Student: Which surface of the target does this binder cover? The target is the beta subunit of nitrile hydratase from Rhizobiaceae, possibly just one domain of it, and the binder is a nanobody.

Target sequence: MNTANLQLEGLIMAVAAISDTLVAKGVVTHQEIAAALGQAERAVDRDNDHELSDSNRAATLFPIRVLLLANEAAQRGKTFTFSDYAELVGKLT

Starting nanobody: QVQLVESGGGLVQVGGSLRLSCVVSGSISILFTIGWYRQAPGKRREMVADIYLSGDIDYAGSVKGRFTISRDNAKKTSYLQMNNVKPEDTGVYYCRLFQDRYYWGQGTQVTVSS

This is the structural model for those sequences.
Amino acid sequence: MNTANLQLEGLIMAVAAISDTLVAKGVVTHQEIAAALGQAERAVDRDNDHELSDSNRAATLFPIRVLLLANEAAQRGKTFTFSDYAELVGKLT
Amino acid sequence: QVQLVESGGGLVQVGGSLRLSCVVSGSISILFTIGWYRQAPGKRREMVADIYLSGDIDYAGSVKGRFTISRDNAKKTSYLQMNNVKPEDTGVYYCRLFQDRYYWGQGTQVTVSS
Repeated sequence: MNTANLQLEGLIMAVAAISDTLVAKGVVTHQEIAAALGQAERAVDRDNDHELSDSNRAATLFPIRVLLLANEAAQRGKTFTFSDYAELVGKLT
Repeated sequence: QVQLVESGGGLVQVGGSLRLSCVVSGSISILFTIGWYRQAPGKRREMVADIYLSGDIDYAGSVKGRFTISRDNAKKTSYLQMNNVKPEDTGVYYCRLFQDRYYWGQGTQVTVSS
């Protein structure tokens, strides 16, 4: 794994940690976090120009989908590793 | 690999209803973006409805208010409820899943007759 991938992993997990803290303090709900991430997911997948290849689209959606899954897990009181979330997003073998 | 199988197509009268199902099987644990596309004779395949991992839904303007997409993640199944069908809804309906790439089903024919 190169340095850029480790930095991306760190950033994703930092965003998840910040999100969880805000929910724990009652600033937002898990549902509001999911709605915000859903808007980002839709914006990436909404296509009016056909410019993204499948692989580029999947790469862009990947961190958003990891955060959606992490938010759902946190709602259920569960915490997984980055690798667990990445596998669930569908890095198929 | 990942396989998508559509069912529920057939003949339906104008104004009638029909429910399509798409069952996803293979090495996949979560339904990410899953949707329905259709192709009428002599036309390009067009989006009918997509549902995202987040639960957000997009509909083609021509079906909004008449069609409803849903999914059941436990059964790895997507449904398209088609109500108040019109002749222009005739075509082959394909299930599409987007995860790391697009996966397509074989299609199911819907024919709207007067």

Tutor: It covers a mostly helical face. The target's E41, R42 and D45 form a charged patch under the binder's CDR2, while D54, R57, A58 and L61 lie under CDR3. CDR1 reaches the target's R65, L69, L88 and V89. Numbering is sequential along each chain and follows no antibody scheme. All structures and binding effects here are computed, and none is measured. Each variant is compared with the reference, the best design so far.

Student: What does Y52->D do in the binder's CDR2?

Tutor: It is predicted to impair binding severely. Tyrosine lies against the target's E41, R42 and D45, whereas the variant cannot be placed reliably. Aspartate probably covers too little of that patch and brings negative charge near two acidic residues.

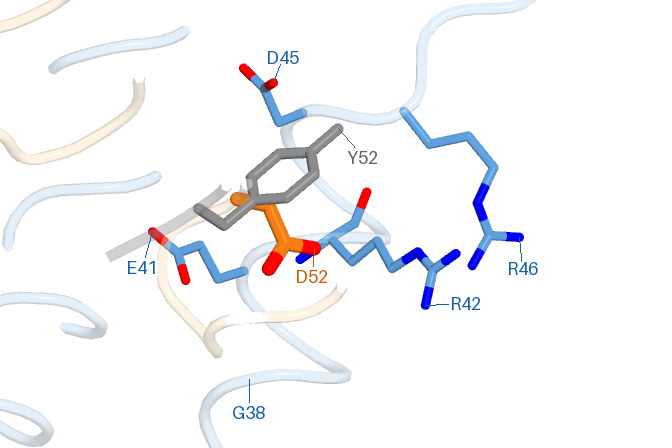
Y52->D overlaid on the earlier pose near target E41, R42 and D45, with the old side chain gray, the new one orange and target residues blue. Only one of the repeated predictions is pictured each time, with dashes for its possible hydrogen bonds; only those that persist from model to model count as bonds in the text.

Student: And F98->V, in CDR3?

Tutor: Predicted affinity decreases sharply. The phenylalanine ring rests on the target's D54, R57, A58 and L61, and with valine no dependable pose emerges. A short, branched side chain is probably unable to span that surface, even though it is hydrophobic.

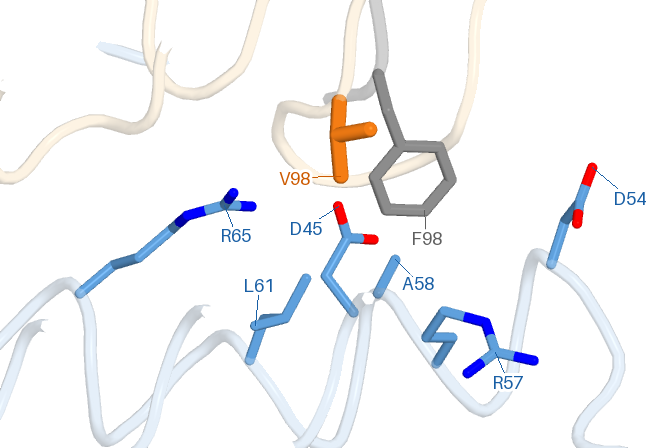
F98->V beside target D54, R57, A58 and L61.

Student: What about T33->I in CDR1 together with L53->F in CDR2?

Tutor: The pair is disfavored by the calculation. In the reference, T33 hydrogen-bonds to the target's R65, and L53 touches R65 and L68 while its backbone bonds to E41. Isoleucine lacks the hydroxyl and phenylalanine is bulkier than leucine, but the variant's placement is uncertain and neither can be singled out.

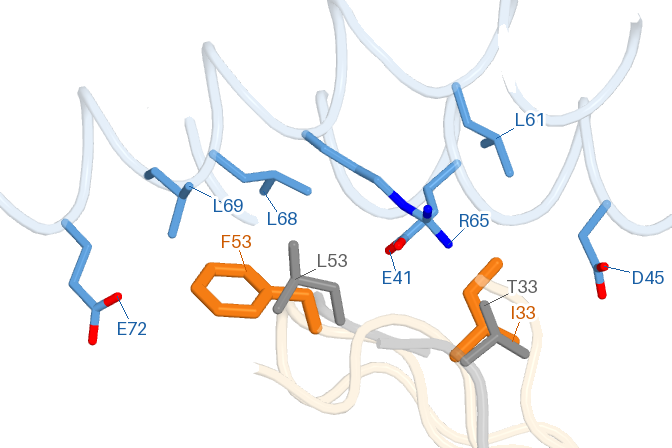
T33->I and L53->F near target E41, R65 and L68.

Student: How does L53->G fare alone?

Tutor: Predicted affinity is lower, and no pose is convincing. Glycine could still offer a backbone hydrogen bond to the target's E41, but it has no side chain to lay against R65 and L68. It may also loosen the loop.

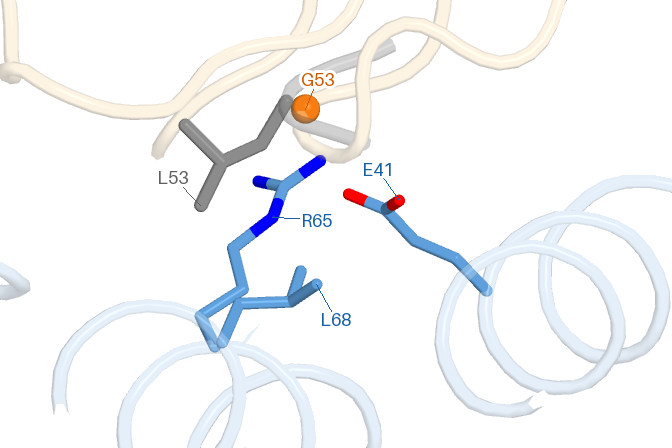
L53->G with target E41, R65 and L68.

Student: What happens with R101->K in CDR3?

Tutor: It is predicted to improve binding. Arginine only grazes the target's D54, while lysine settles against it. Both are positive, so the slimmer side chain may simply fit better beside this acidic residue. K101 is carried forward in the new reference.

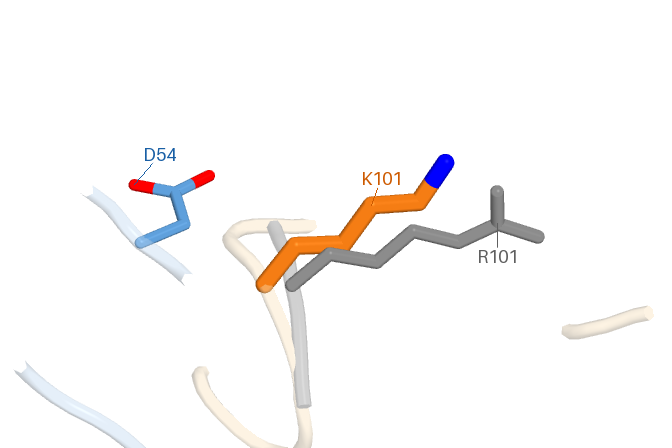
R101->K next to target D54.

Student: Suppose L53->F is combined with F98->Q.

Tutor: That is computed to be strongly unfavorable, with no trustworthy pose. In this reference, L53 contacts the target's R65, L68 and L69, and F98 adds a backbone hydrogen bond to R65 to its earlier contacts. Losing the ring at 98 could be costly, as valine suggests, though the replacement at 53 may contribute.

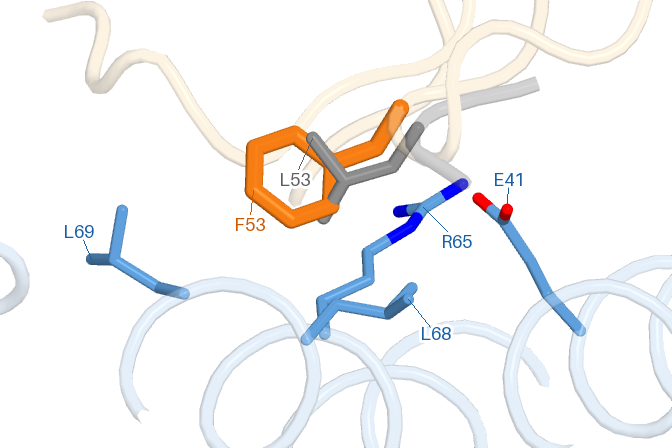
The L53->F replacement of this variant near target E41, R65, L68 and L69.

Student: And Y52->D with F98->N?

Tutor: Predicted affinity is far lower. Y52, which here also hydrogen-bonds to the target's D45, and F98, over A58 and L61, both give way to small polar residues. The variant finds no clear position, plausibly because two broad contact surfaces shrink at once. Their separate shares are unknown.

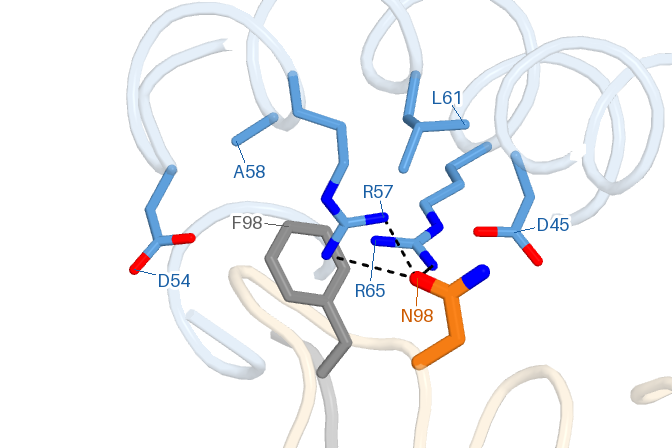
The F98->N replacement of this variant near target D54, R57, A58 and L61.

Student: What comes of T33->K with Y52->F?

Tutor: This variant is favored by the calculation. T33 only brushes the target's E41 and R65 in the current reference, whereas lysine forms salt bridges with D45 and D47. F52 gives up the hydrogen bond to D45 but still covers E41, R42 and D45. Elsewhere, salt bridges from binder D56 to target R42 and from binder D58 to target R46 disappear. The new charge pairing may outweigh those losses, although neither replacement is tested alone. Both enter the reference.

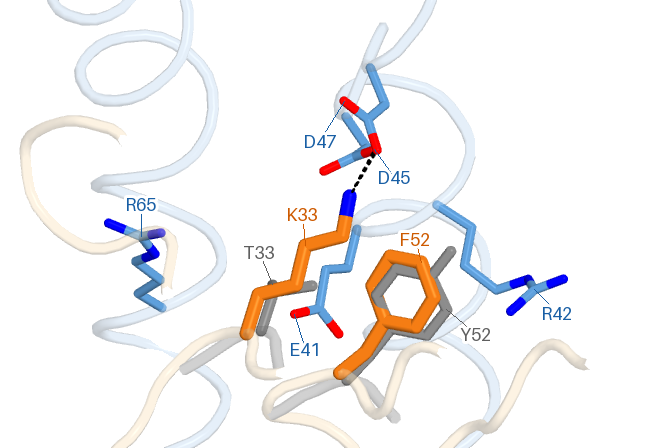
T33->K and Y52->F among target E41, R42, D45 and D47.

Student: How about D56->R in CDR2?

Tutor: It is computed to be highly unfavorable. The binder's D56 sits against the target's R42, so arginine would put two positive charges together. Repulsion is a reasonable inference, though the variant yields no reliable pose to confirm it.

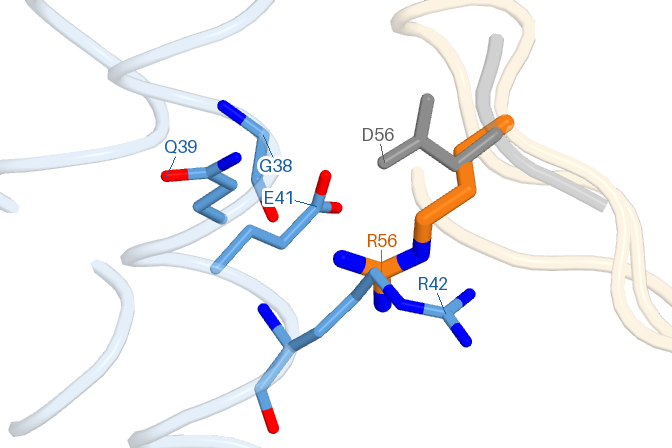
D56->R overlaid on the earlier pose near target G38, Q39, E41 and R42.

Student: What is the effect of S29->W in CDR1?

Tutor: Predicted affinity falls steeply. Serine hardly reaches the target's L88, while tryptophan contacts L69, E72, A73, R76, F80 and L88, and binder I30 and F32 gain contacts too. However, binder L53 and S54 lose their backbone hydrogen bonds to the target's E41, and L53 leaves R65. The large ring seems to gain its own site by pulling CDR2 out of place.

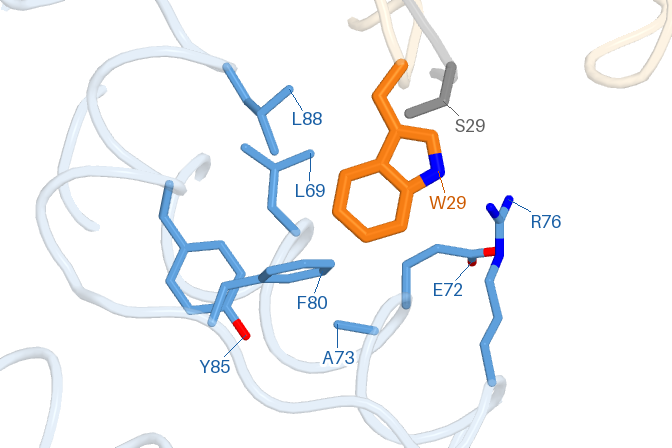
S29->W, with the old binder overlaid on the new pose, near target L69, E72, A73, R76, F80 and L88.

Student: And S27->T with F32->Y, both in CDR1?

Tutor: Together they are predicted to impair binding. S27 skims the target's L92, and threonine makes no lasting contact. F32 touches R65 and V89, but tyrosine keeps only R65. A hydroxyl may be poorly suited to the nonpolar surface by V89, although the effect could come from either replacement.

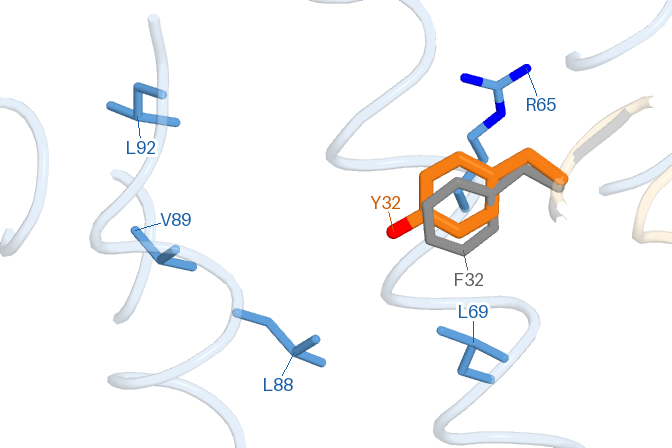
The F32->Y replacement of this variant near target R65, V89 and L92.

Student: What does K33->R do?

Tutor: Predicted affinity decreases. Lysine pairs with the target's D45 and D47, but the arginine variant adopts a different pose, in which R33 only faintly touches E72 and Q75. Positive charge alone appears insufficient, and the broader tip of arginine may not fit where lysine does.

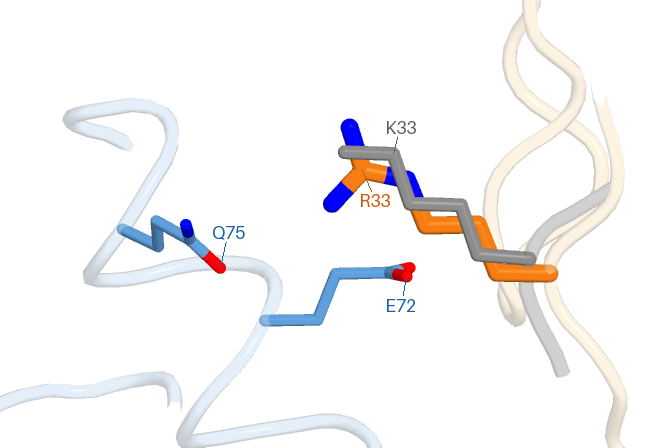
K33->R, with the old binder overlaid on the new pose, near target E72 and Q75.

Student: What about F52->M?

Tutor: It is strongly disfavored by the calculation. Methionine touches the same target residues, E41, R42 and D45. Yet binder D56 loses its contact with R42, D58 loses its salt bridge to R42, and I30 parts from the target's L69. A rigid, flat ring may hold the neighboring contacts in position better than a flexible chain can.

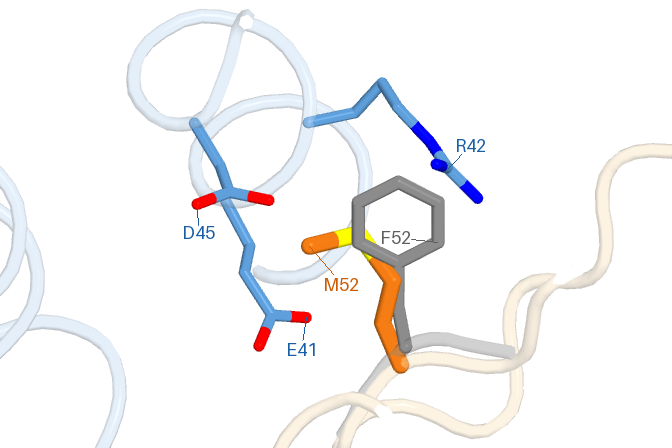
F52->M against target E41, R42 and D45.

Student: And F52->W together with D58->E, also in CDR2?

Tutor: Predicted affinity is much lower, and the pose is unresolved. In the reference, F52 and the D58 salt bridge both engage the target's R42. The replacements preserve aromatic character and negative charge, but each is larger, so crowding is possible. The pair does not reveal which one matters.

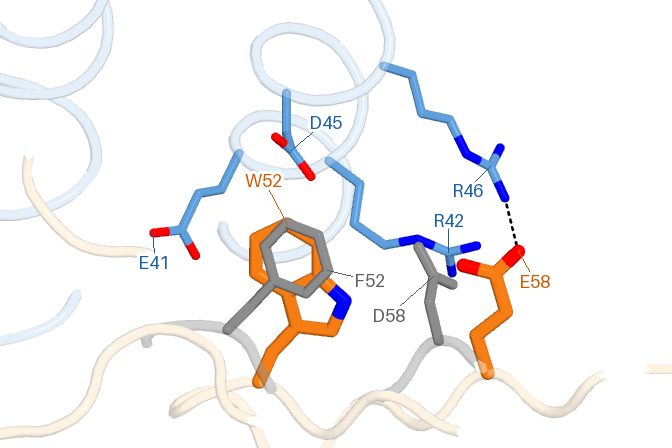
F52->W and D58->E near target E41, R42, D45 and R46.

Student: How does I28->M fare in CDR1?

Tutor: It is computed to be favorable. Isoleucine makes only a glancing contact with the target's L92. Methionine lies against L92 and T93, and its backbone hydrogen-bonds to that of T93. Binder V2, in the framework, also gains contact with T93, and F32 with L92. The longer, unbranched side chain may let this region settle against the end of the target chain. M28 joins the reference.

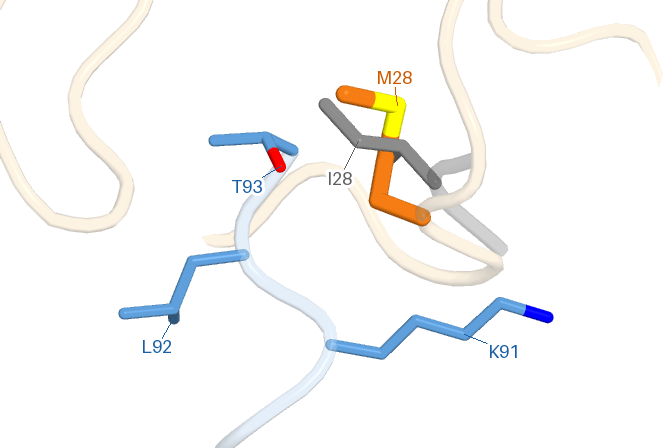
I28->M beside target K91, L92 and T93.

Student: What happens with D100->N in CDR3?

Tutor: Predicted affinity is essentially unchanged. Aspartate and asparagine are similar in shape and both touch the target's L92, which suggests that the charge matters little here. The reference keeps D100.

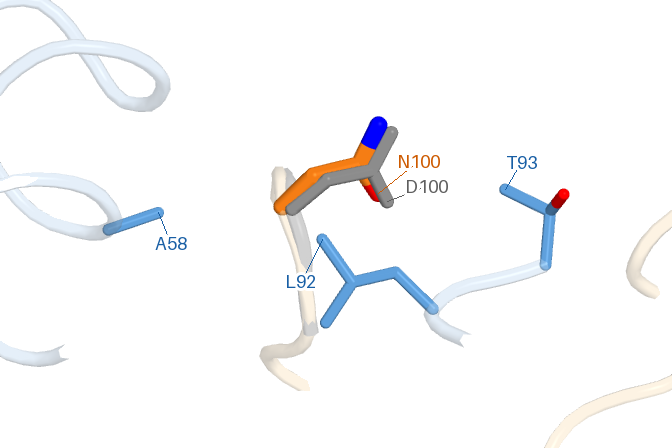
D100->N near target A58, L92 and T93.

Student: And F32->M?

Tutor: It is computed to be roughly neutral. Methionine retains the contacts of phenylalanine with the target's R65, V89 and L92. This position seems to need nonpolar bulk without requiring a ring. F32 stays in the reference.

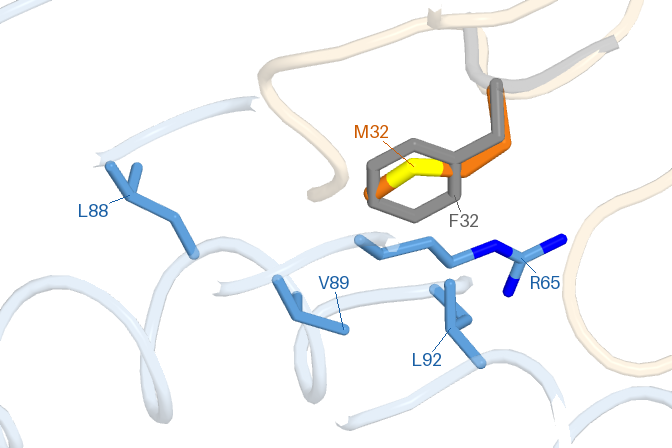
F32->M among target R65, L88, V89 and L92.

Student: What does L53->H do?

Tutor: It is predicted to impair binding greatly. Histidine keeps the contact with the target's L68 but loses R65 and the backbone hydrogen bond to E41. Binder F98 gains a backbone bond to R65, but V2 loses contact with the target's T93, and S27 loses its hydrogen bonds to it. A polar ring in place of leucine appears to shift the binder, with effects well beyond CDR2.

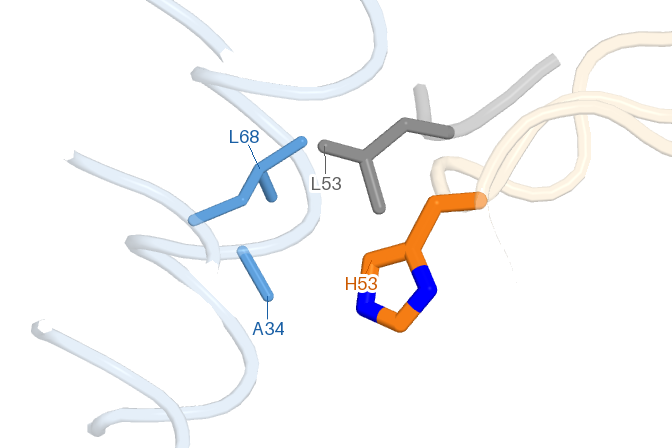
L53->H, with the old binder overlaid on the new pose, near target A34 and L68.

Student: Which design is best overall?

Tutor: It is the one carrying I28->M, T33->K, Y52->F and R101->K. Its predicted affinity is far higher than that of the starting nanobody, and its interface is modelled with confidence, though whether it really binds is unknown.

Final nanobody: QVQLVESGGGLVQVGGSLRLSCVVSGSMSILFKIGWYRQAPGKRREMVADIFLSGDIDYAGSVKGRFTISRDNAKKTSYLQMNNVKPEDTGVYYCRLFQDKYYWGQGTQVTVSS

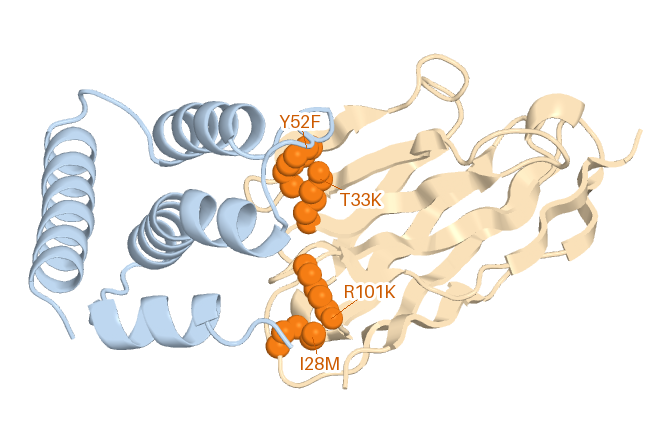
The whole final complex, with the target pale blue, the binder pale orange and the side chains that differ from the start as orange spheres.

Student: So what does this target want from a binder?

Tutor: The predictions favor close-fitting side chains with complementary charges around them. In the binder's CDR2, that means phenylalanine at 52 over the target's E41 and R42, leucine at 53 against R65 and L68, S54 hydrogen-bonded to E41, and aspartates at 56 and 58 beside R42. In CDR3, they favor phenylalanine at 98 over A58 and L61, and lysine at 101 by D54. In CDR1, they favor methionine at 28 against L92 and T93, phenylalanine or methionine at 32, and lysine at 33, the last tested only alongside F52. In the final model, K33 pairs with the target's D45, and binder R96 with D47.

The predictions disfavor small replacements at 52, 53 and 98, methionine at 52, histidine at 53, arginine at 33 or 56, and tryptophan at 29. Above all, they caution against gaining local contacts at the cost of CDR2's hold on the target's E41 and R42.